# Nanobody substitutions against RNAP delta factor

The target was bacterial RNAP delta factor.

Target sequence: MKYLLFINFNSGLMHNRGYKTLRDVIESIKQLIDDEGLNVKKEKLLNICELKKHLNSQDDYFGQLSNGTWFHIQPQDVFKVIK

Starting nanobody, numbered sequentially along the chain: QVQLQESGGGLVQAGGSLRLSCKASGITGIINFVTWYRQAPGKERELVALILDSGNTETVDSVKGRFTISRDNVQNTVYLEMNNLKPEDTAVYYCNAAIYEERKSYWGQGTQVTVSS

The two are predicted to dock like this:
């Protein structure tokens, strides 16, 4: 799996799942938004190109939904980083 | 700047125990969760266990019942207690600390665990 998606709910529950592609990660976040009763169009989600650019220039991406739920995308092929 | 230092690795016989530590310094906010990963030679890095600031924990099935993750918030240290170690647990173990307010995570440099048969 190339990506881990962490979802941290306001309840204190944490879910995590591996995905092969960033497209699948985005689809999972869209499903989360729908499951939470939120509107996908009103959430400020990066598109796949913006996410790829962010992950290439930085290690992780952290986003927060309007209901306070956090999500965190971590590439699994990240090299060891000292500092 | 936040720095993580793993320690406690080493060489141990199968069936033995080790306790890994992940000490954080330079923290200016709340560490929302800490994750232990491991990477064996020729394999992808894999999740082992995590602990949230709420105290909730999770471990993967392959180590469930053998590994326990815990923390000391006063010392800013997270522990991975590893019991009944097996040769397949041989890997470099890394900790990662996620800080939501910074929208960043930090990695340690890793600590080697070697389990001989």
């Amino acid at each position: 799996m190339k990506y881990l998606l962490f979802i941290n709910f306001n309840s204190g529950l944490m879910h995590n799942r591996g995905y092969k592609t960033l497209r699948d990660v985005i689809e999972s976040i869209k499903q989360l938004i729908d499951d939470e009763g939120l509107n996908v169009k009103k959430e400020k989600l990066l598109n796949i190109c913006e996410l790829k650019k962010h992950l290439n220039s930085q290690d992780d991406y952290f986003g927060q939904l309007s209901n306070g739920t956090w999500f965190h995308i971590q590439p699994q092929d990240v090299f060891k980083v000292i500092k | 700047q936040v720095q993580l230092q793993e320690s406690g690795g080493g060489l141990v016989q199968a069936g033995g125990s080790l306790r890994l530590s992940c000490k954080a310094s330079g923290i200016t906010g709340i560490i929302n969760f800490v994750t232990w990963y491991r990477q064996a030679p020729g394999k992808e890095r894999e999740l082992v266990a995590l602990i949230l600031d709420s105290g909730n924990t999770e471990t993967v099935d392959s180590v469930k019942g053998r590994f326990t993750i815990s923390r000391d918030n006063v010392q800013n240290t997270v522990y991975l207690e590893m019991n009944n170690l097996k040769p397949e647990d041989t890997a470099v173990y890394y900790c990662n600390a996620a800080i939501y307010e910074e929208r960043k995570s930090y990695w340690g440099q890793g600590t080697q665990v070697t389990v001989s048969s």

All structures and binding effects described here were computed, and none were measured.

## 1. E58L, Y100F, R103N

With E58L, Y100F and R103N, predicted affinity fell far below that of the starting nanobody, which remained the parent. In the parent, CDR2 residue E58 hydrogen-bonded to target N16. In CDR3, Y100 and R103 both lay against target F62 and W70, and they bonded to target N8 and the F62 backbone, respectively. The mutant could not be placed reliably, so the loss could not be traced to any one contact.

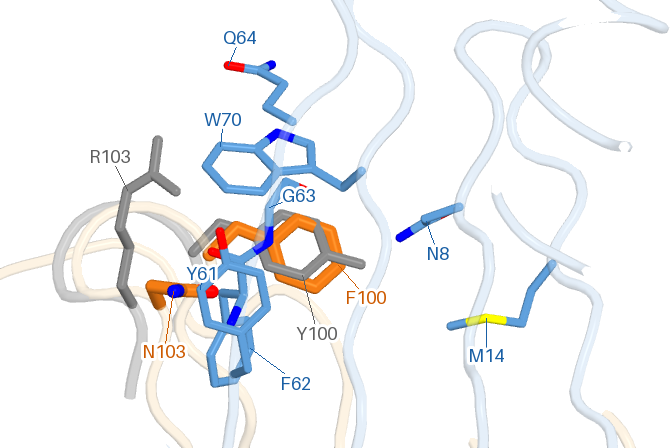
Y100F and R103N laid onto the parent's pose near target N8, F62 and W70, with old side chains gray, new ones orange and target residues blue. The close-ups each come from a single predicted structure, whose polar contacts are dashed; the discussion ignores those that don't recur across predictions.

## 2. F33Q

F33Q improved predicted binding and was carried forward. In CDR1, F33 had rested on target F6 and M14. Glutamine gave up M14 but kept F6 and added a hydrogen bond to target N8. It probably suited this mixed strand surface because its methylenes could meet the aromatic ring while its amide reached a polar partner.

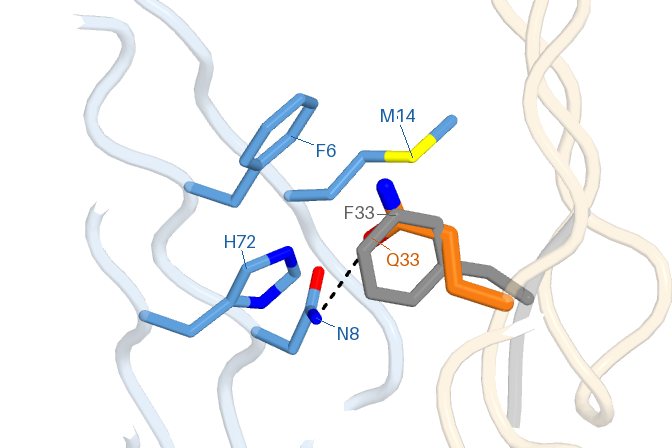
F33Q beside target F6, N8 and M14.

## 3. L52N, T57R

The mutant carrying L52N and T57R outperformed the parent in silico and replaced it. L52 had packed against target N8 and M14. Asparagine retained M14 and hydrogen-bonded to both N8 and the target G12 backbone, while binder S54 gained contact with G12. Position 57 only grazed target M14 before and after, so the new CDR2 bonds seemed the likelier cause, although L52N was not tested alone.

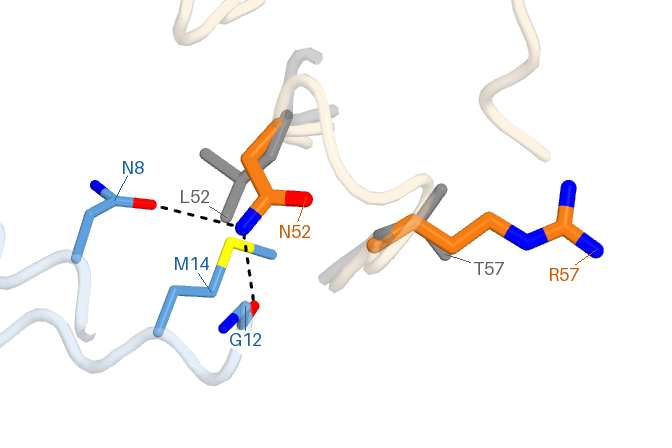
L52N and T57R with target N8, G12 and M14.

## 4. A98P, Y100H, S105G

Predicted binding was greatly reduced by A98P, Y100H and S105G, and the parent was kept. Its A98 sat on target F62, Y100 spanned target N8, F62 and W70, and S105 bonded to target D60. No dependable model of the mutant complex emerged. Proline restricts a backbone and glycine loosens it, so an altered CDR3 shape was one possible cause.

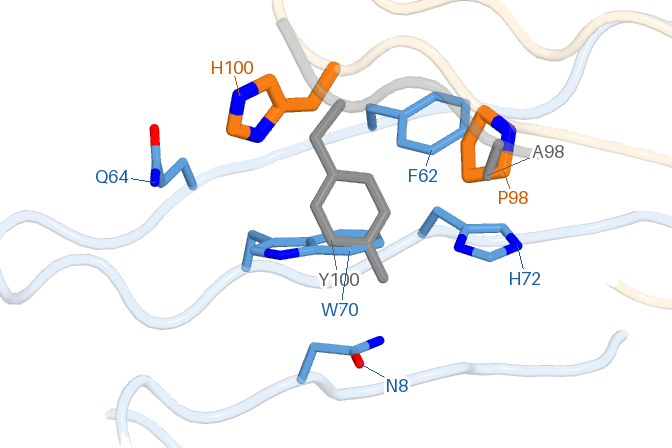
Y100H and A98P near target N8, F62, W70 and H72.

## 5. Y100R, K104D, S105T

Combining Y100R, K104D and S105T made predicted affinity fall sharply, and none was retained. The parent's K104 had only brushed target F62, whereas Y100 packed on it and S105 bonded to target D60. Removing the ring beside target F62 and W70 may have mattered, but the mutant's binding mode was too uncertain to tell.

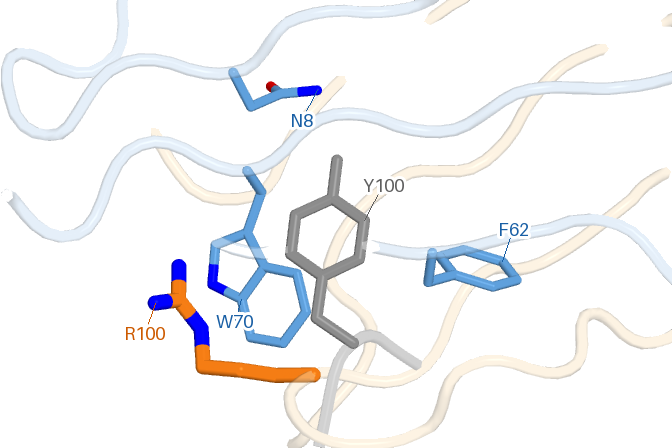
Y100R laid onto the parent's pose, with target N8, F62 and W70.

## 6. R57T

Reverting to threonine with R57T left predicted binding essentially unchanged, and the parent kept R57. Either side chain made only marginal contact with target M14, and the loss of binder Y94 packing on target F79 had no evident cost. This supported L52N as the useful substitution in mutant 3.

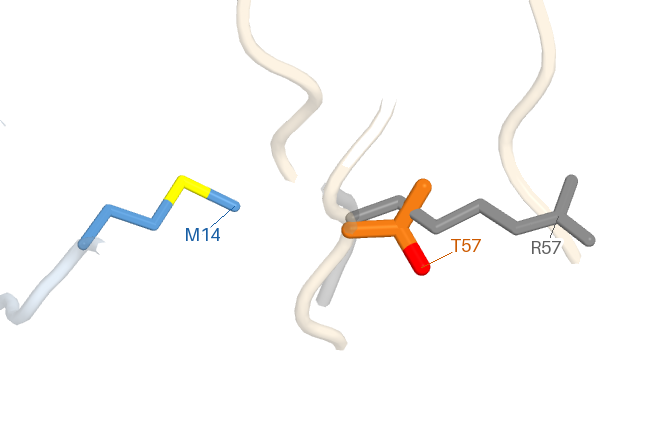
R57T next to target M14.

## 7. S105W

S105W underperformed badly in silico and was dropped. Serine had hydrogen-bonded to D60 in a target loop, whereas tryptophan lay across target D59, D60 and F62 without that bond. Binder Q33 also lost contact with target F6, as did binder Y94 with target F79. Covering acidic groups with a bulky ring was probably a poor exchange for a small polar contact.

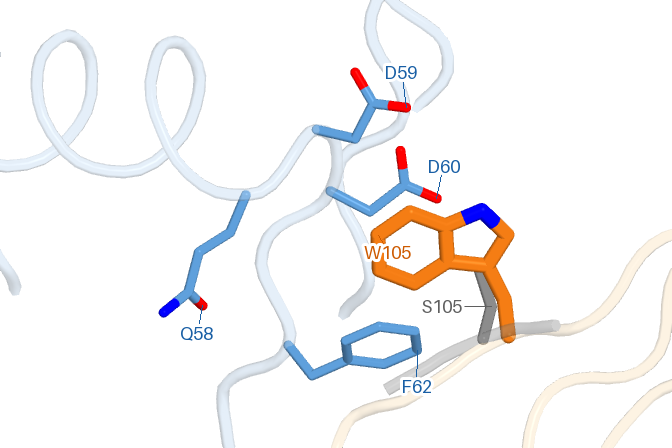
S105W with target D59, D60 and F62.

## 8. Q33R, N56R

Predicted affinity fell with Q33R and N56R, so the parent stood. R33 still touched target F6 but bonded to target H72 instead of N8. R56 hardly engaged the target, giving up asparagine's bond to the G12 backbone, and binder N52 lost its bond to target N8. The long arginines appeared to disrupt a network built from shorter amides, though their effects were not separated.

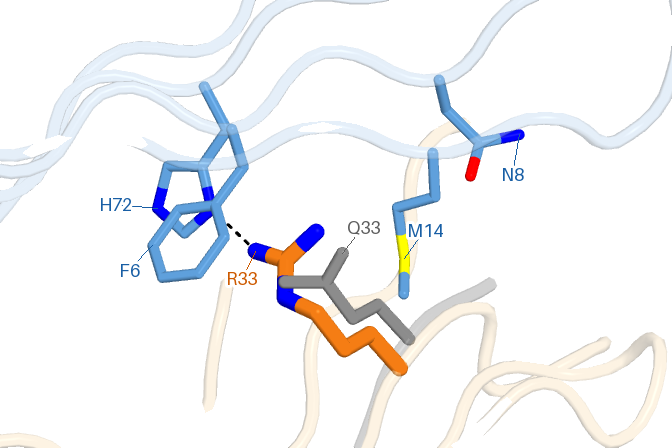
Q33R among target F6, N8, M14 and H72.

## 9. L50E, Y100N, S105H

Together, L50E, Y100N and S105H strongly reduced predicted binding and were discarded. Each made a new hydrogen bond: E50 to target N16, N100 to target H72 and H105 to target Q74. However, position 50 no longer covered target F6, and position 100 lost target N8 and F62. The added bonds apparently could not repay the lost packing, perhaps because polar groups must shed water to enter an interface.

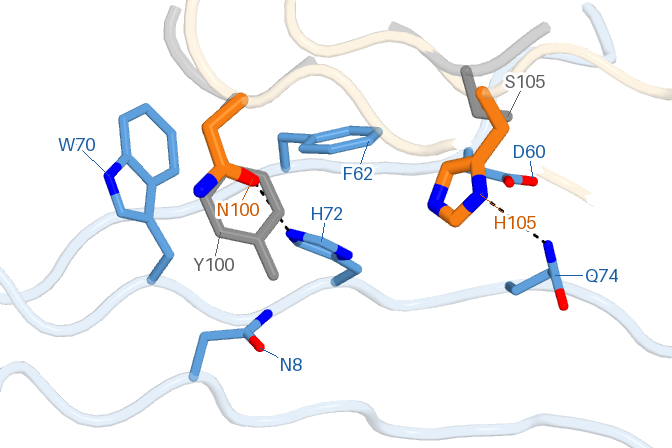
Y100N and S105H with target D60, F62, W70, H72 and Q74.

## 10. R57T, E58N, Y100F

Predicted affinity rose with R57T, E58N and Y100F, and this mutant became the parent. N58 preserved glutamate's contacts with target M14 and N16 without the charge. F100 lost the hydroxyl bond to target N8 but packed against target N8, F62, W70 and now H72. Framework L47 also settled onto target L4 and F6.

R57T had been neutral alone, which pointed to the other two substitutions without distinguishing them. Y100F had also appeared in mutant 1, suggesting that its companions there caused that loss.

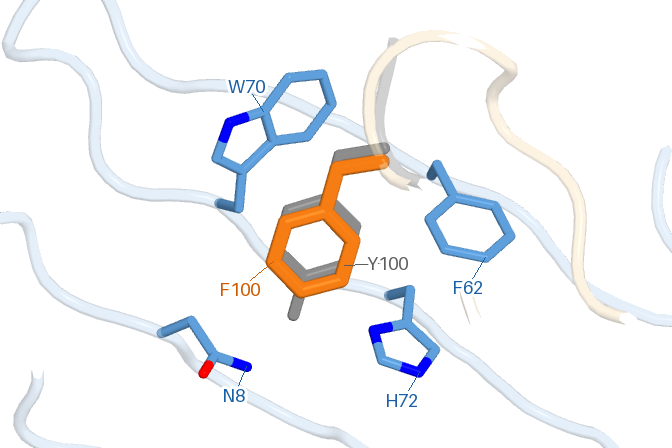
Y100F beside target N8, F62, W70 and H72.

## 11. R103Y

The R103Y mutant underperformed the parent in silico and was not kept. Tyrosine lay against target F62 and W70 as arginine had, but made no hydrogen bond to the F62 backbone. Arginine probably fitted better because it supplied both a packing surface and hydrogen-bond donors at the end of a flexible chain.

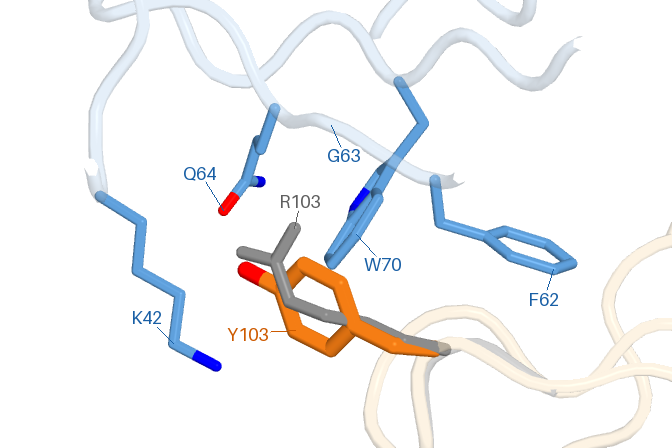
R103Y near target F62, G63, Q64 and W70.

## 12. Q33N, N52L, R103G

A large fall in predicted affinity followed Q33N, N52L and R103G, leaving the parent in place. Its Q33 and N52 had bonded to target N8, and N52 and R103 to the target backbone at G12 and F62, respectively. The substitutions shortened one amide, made another position nonpolar and removed the arginine side chain. Those bonds were plausibly lost, but there was no trustworthy pose to confirm it.

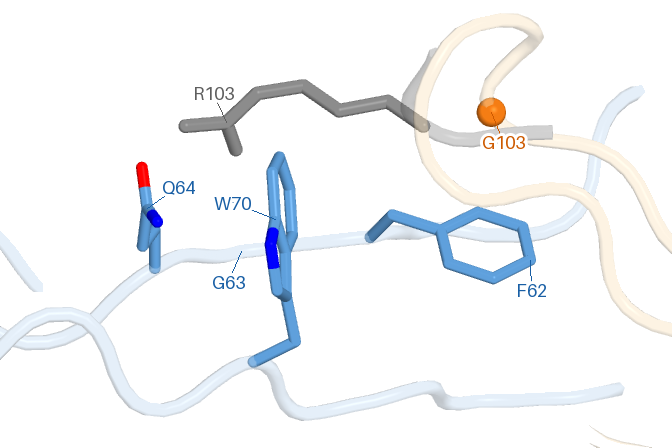
R103G with target F62, G63, Q64 and W70.

## 13. L50F

L50F reduced predicted binding, and leucine was retained. Phenylalanine kept leucine's contacts with target F6 and M14 and extended to target N16. Meanwhile, binder N58 lost both its M14 packing and its N16 bond, and binder S54 left target G12. The larger ring seemed to gain its contact at the expense of its CDR2 neighbours.

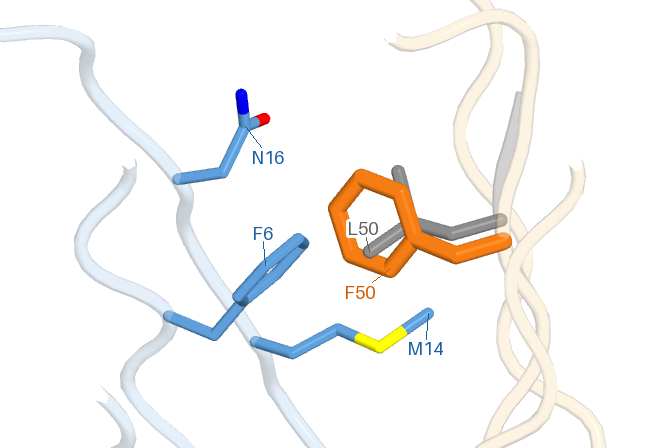
L50F against target F6, M14 and N16.

## 14. Q33K, L50N, E101H

The combination of Q33K, L50N and E101H fell far short of the parent in silico and was set aside. Q33 and L50 had both contacted target F6, while E101 only skimmed target W70. Adding a charge and replacing a hydrophobic side chain near F6 may have been costly, although the mutant complex could not be modelled with confidence.

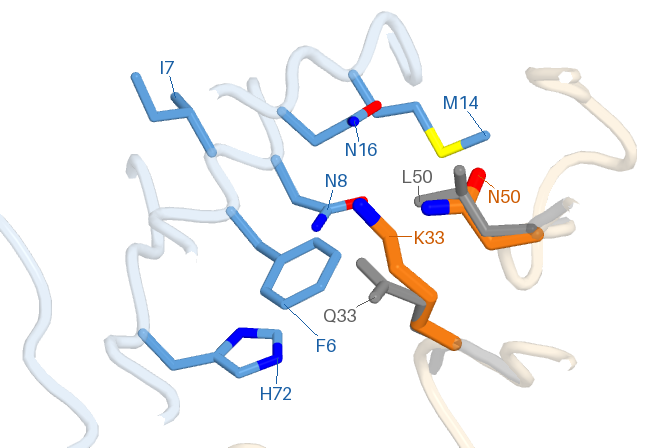
Q33K and L50N laid onto the parent's pose, near target F6, N8 and M14.

## 15. L50F, T57A, F100Y

With L50F, T57A and F100Y, predicted binding was much reduced, and the parent stayed. F50 again reached target N16, A57 made no lasting contact, and Y100 lost target H72 without regaining its bond to target N8. The bonds from binder Q33 to N8 and from binder N56 to the target G12 backbone also disappeared. L50F had been unfavourable alone, and the other substitutions may have deepened the loss.

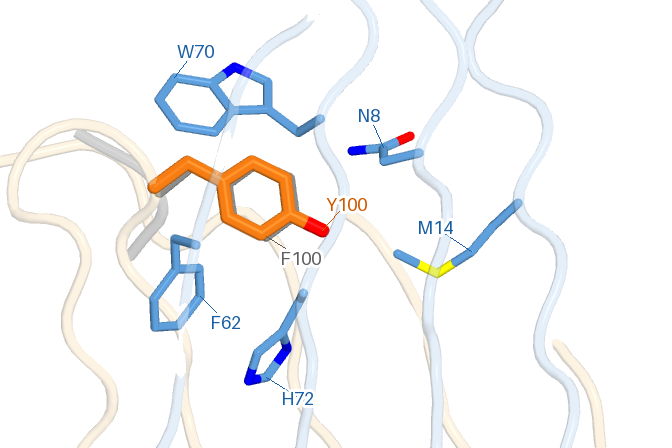
F100Y with target N8, F62, W70 and H72.

## 16. A98L, K104R

Predicted affinity dropped steeply with A98L and K104R, and neither was carried forward. A98 had touched only target F62, while leucine also reached target W70 and H72. Position 104 remained peripheral. The nanobody shifted on the target, breaking binder R103's bond to the F62 backbone and separating binder F100 from target N8 and binder Y37 from target L4. Extra bulk at position 98 was the likelier cause.

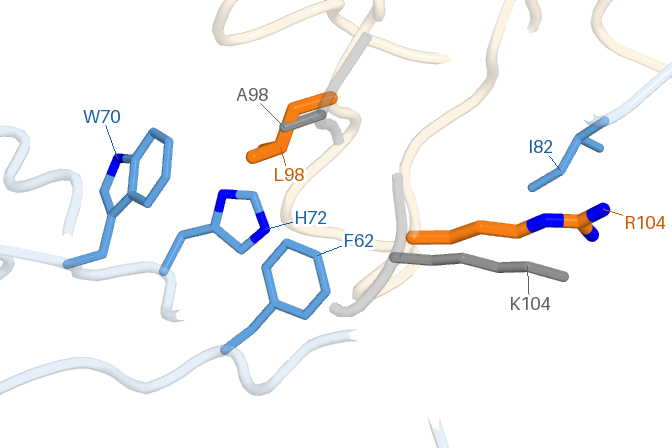
A98L and K104R near target F62, W70 and H72.

## 17. N96L, F100L

N96L with F100L underperformed in silico and did not replace the parent. Position 96 scarcely met the target in either form. L100 retained only target W70, losing N8, F62 and H72, and the binder R45 backbone lost its bond to target Q76. Leucine seemed unable to cover the surface that the flat ring had spanned, though it was not tested alone.

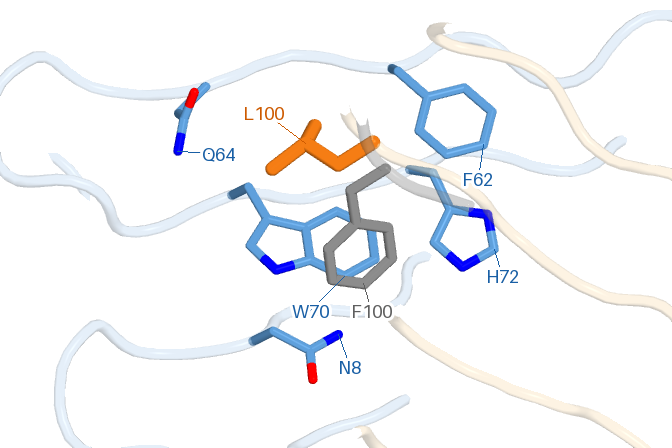
F100L beside target N8, F62, W70 and H72.

## The best design and what the predictions favored

Mutant 10 was the best design overall, with predicted binding far better than that of the starting nanobody and a confidently modelled interface. It carried F33Q, L52N, E58N and Y100F, position 57 having returned to threonine.

Final sequence: QVQLQESGGGLVQAGGSLRLSCKASGITGIINQVTWYRQAPGKERELVALINDSGNTNTVDSVKGRFTISRDNVQNTVYLEMNNLKPEDTAVYYCNAAIFEERKSYWGQGTQVTVSS

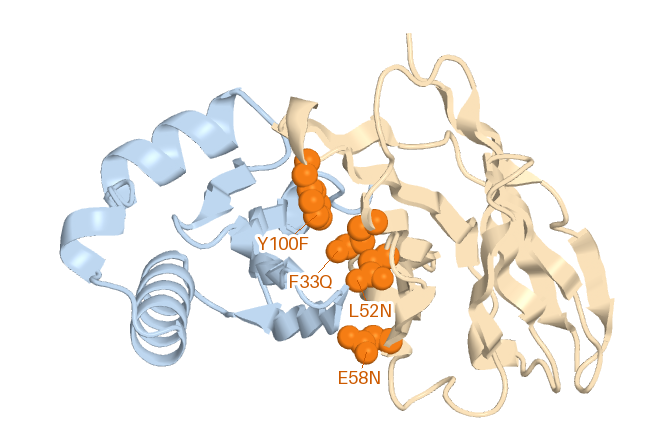
The final complex, with the target pale blue, the binder pale orange and side chains that differ from the start as orange spheres.

Against the target strands bearing F6, N8, G12, M14 and N16, the predictions favored neutral amides around a medium-sized hydrophobic residue. Binder Q33 and N52 bonded to target N8, N52 and N56 to the target G12 backbone, and N58 to target N16, while binder L50 covered target F6 and M14.

At the target's aromatic patch of F62, W70 and H72, they favored a ring at binder position 100, phenylalanine in the best design. Alongside it were a small alanine at 98, an arginine at 103 that both packed and bonded to backbone, and a small polar serine at 105 facing target D60. Framework Y37, Q39, R45, L47 and W107 completed the interface but were never varied, and position 57 accepted either threonine or arginine.

The predictions argued against extra bulk at binder positions 50 and 105, and against giving up the backbone bond of R103. On the weaker evidence of combined substitutions, they also disfavored enlarging position 98, long basic side chains at 33 and 56, polar residues at 50 and nonaromatic residues at 100. Added contacts generally did not improve predicted binding when they displaced the existing packing and hydrogen-bond network.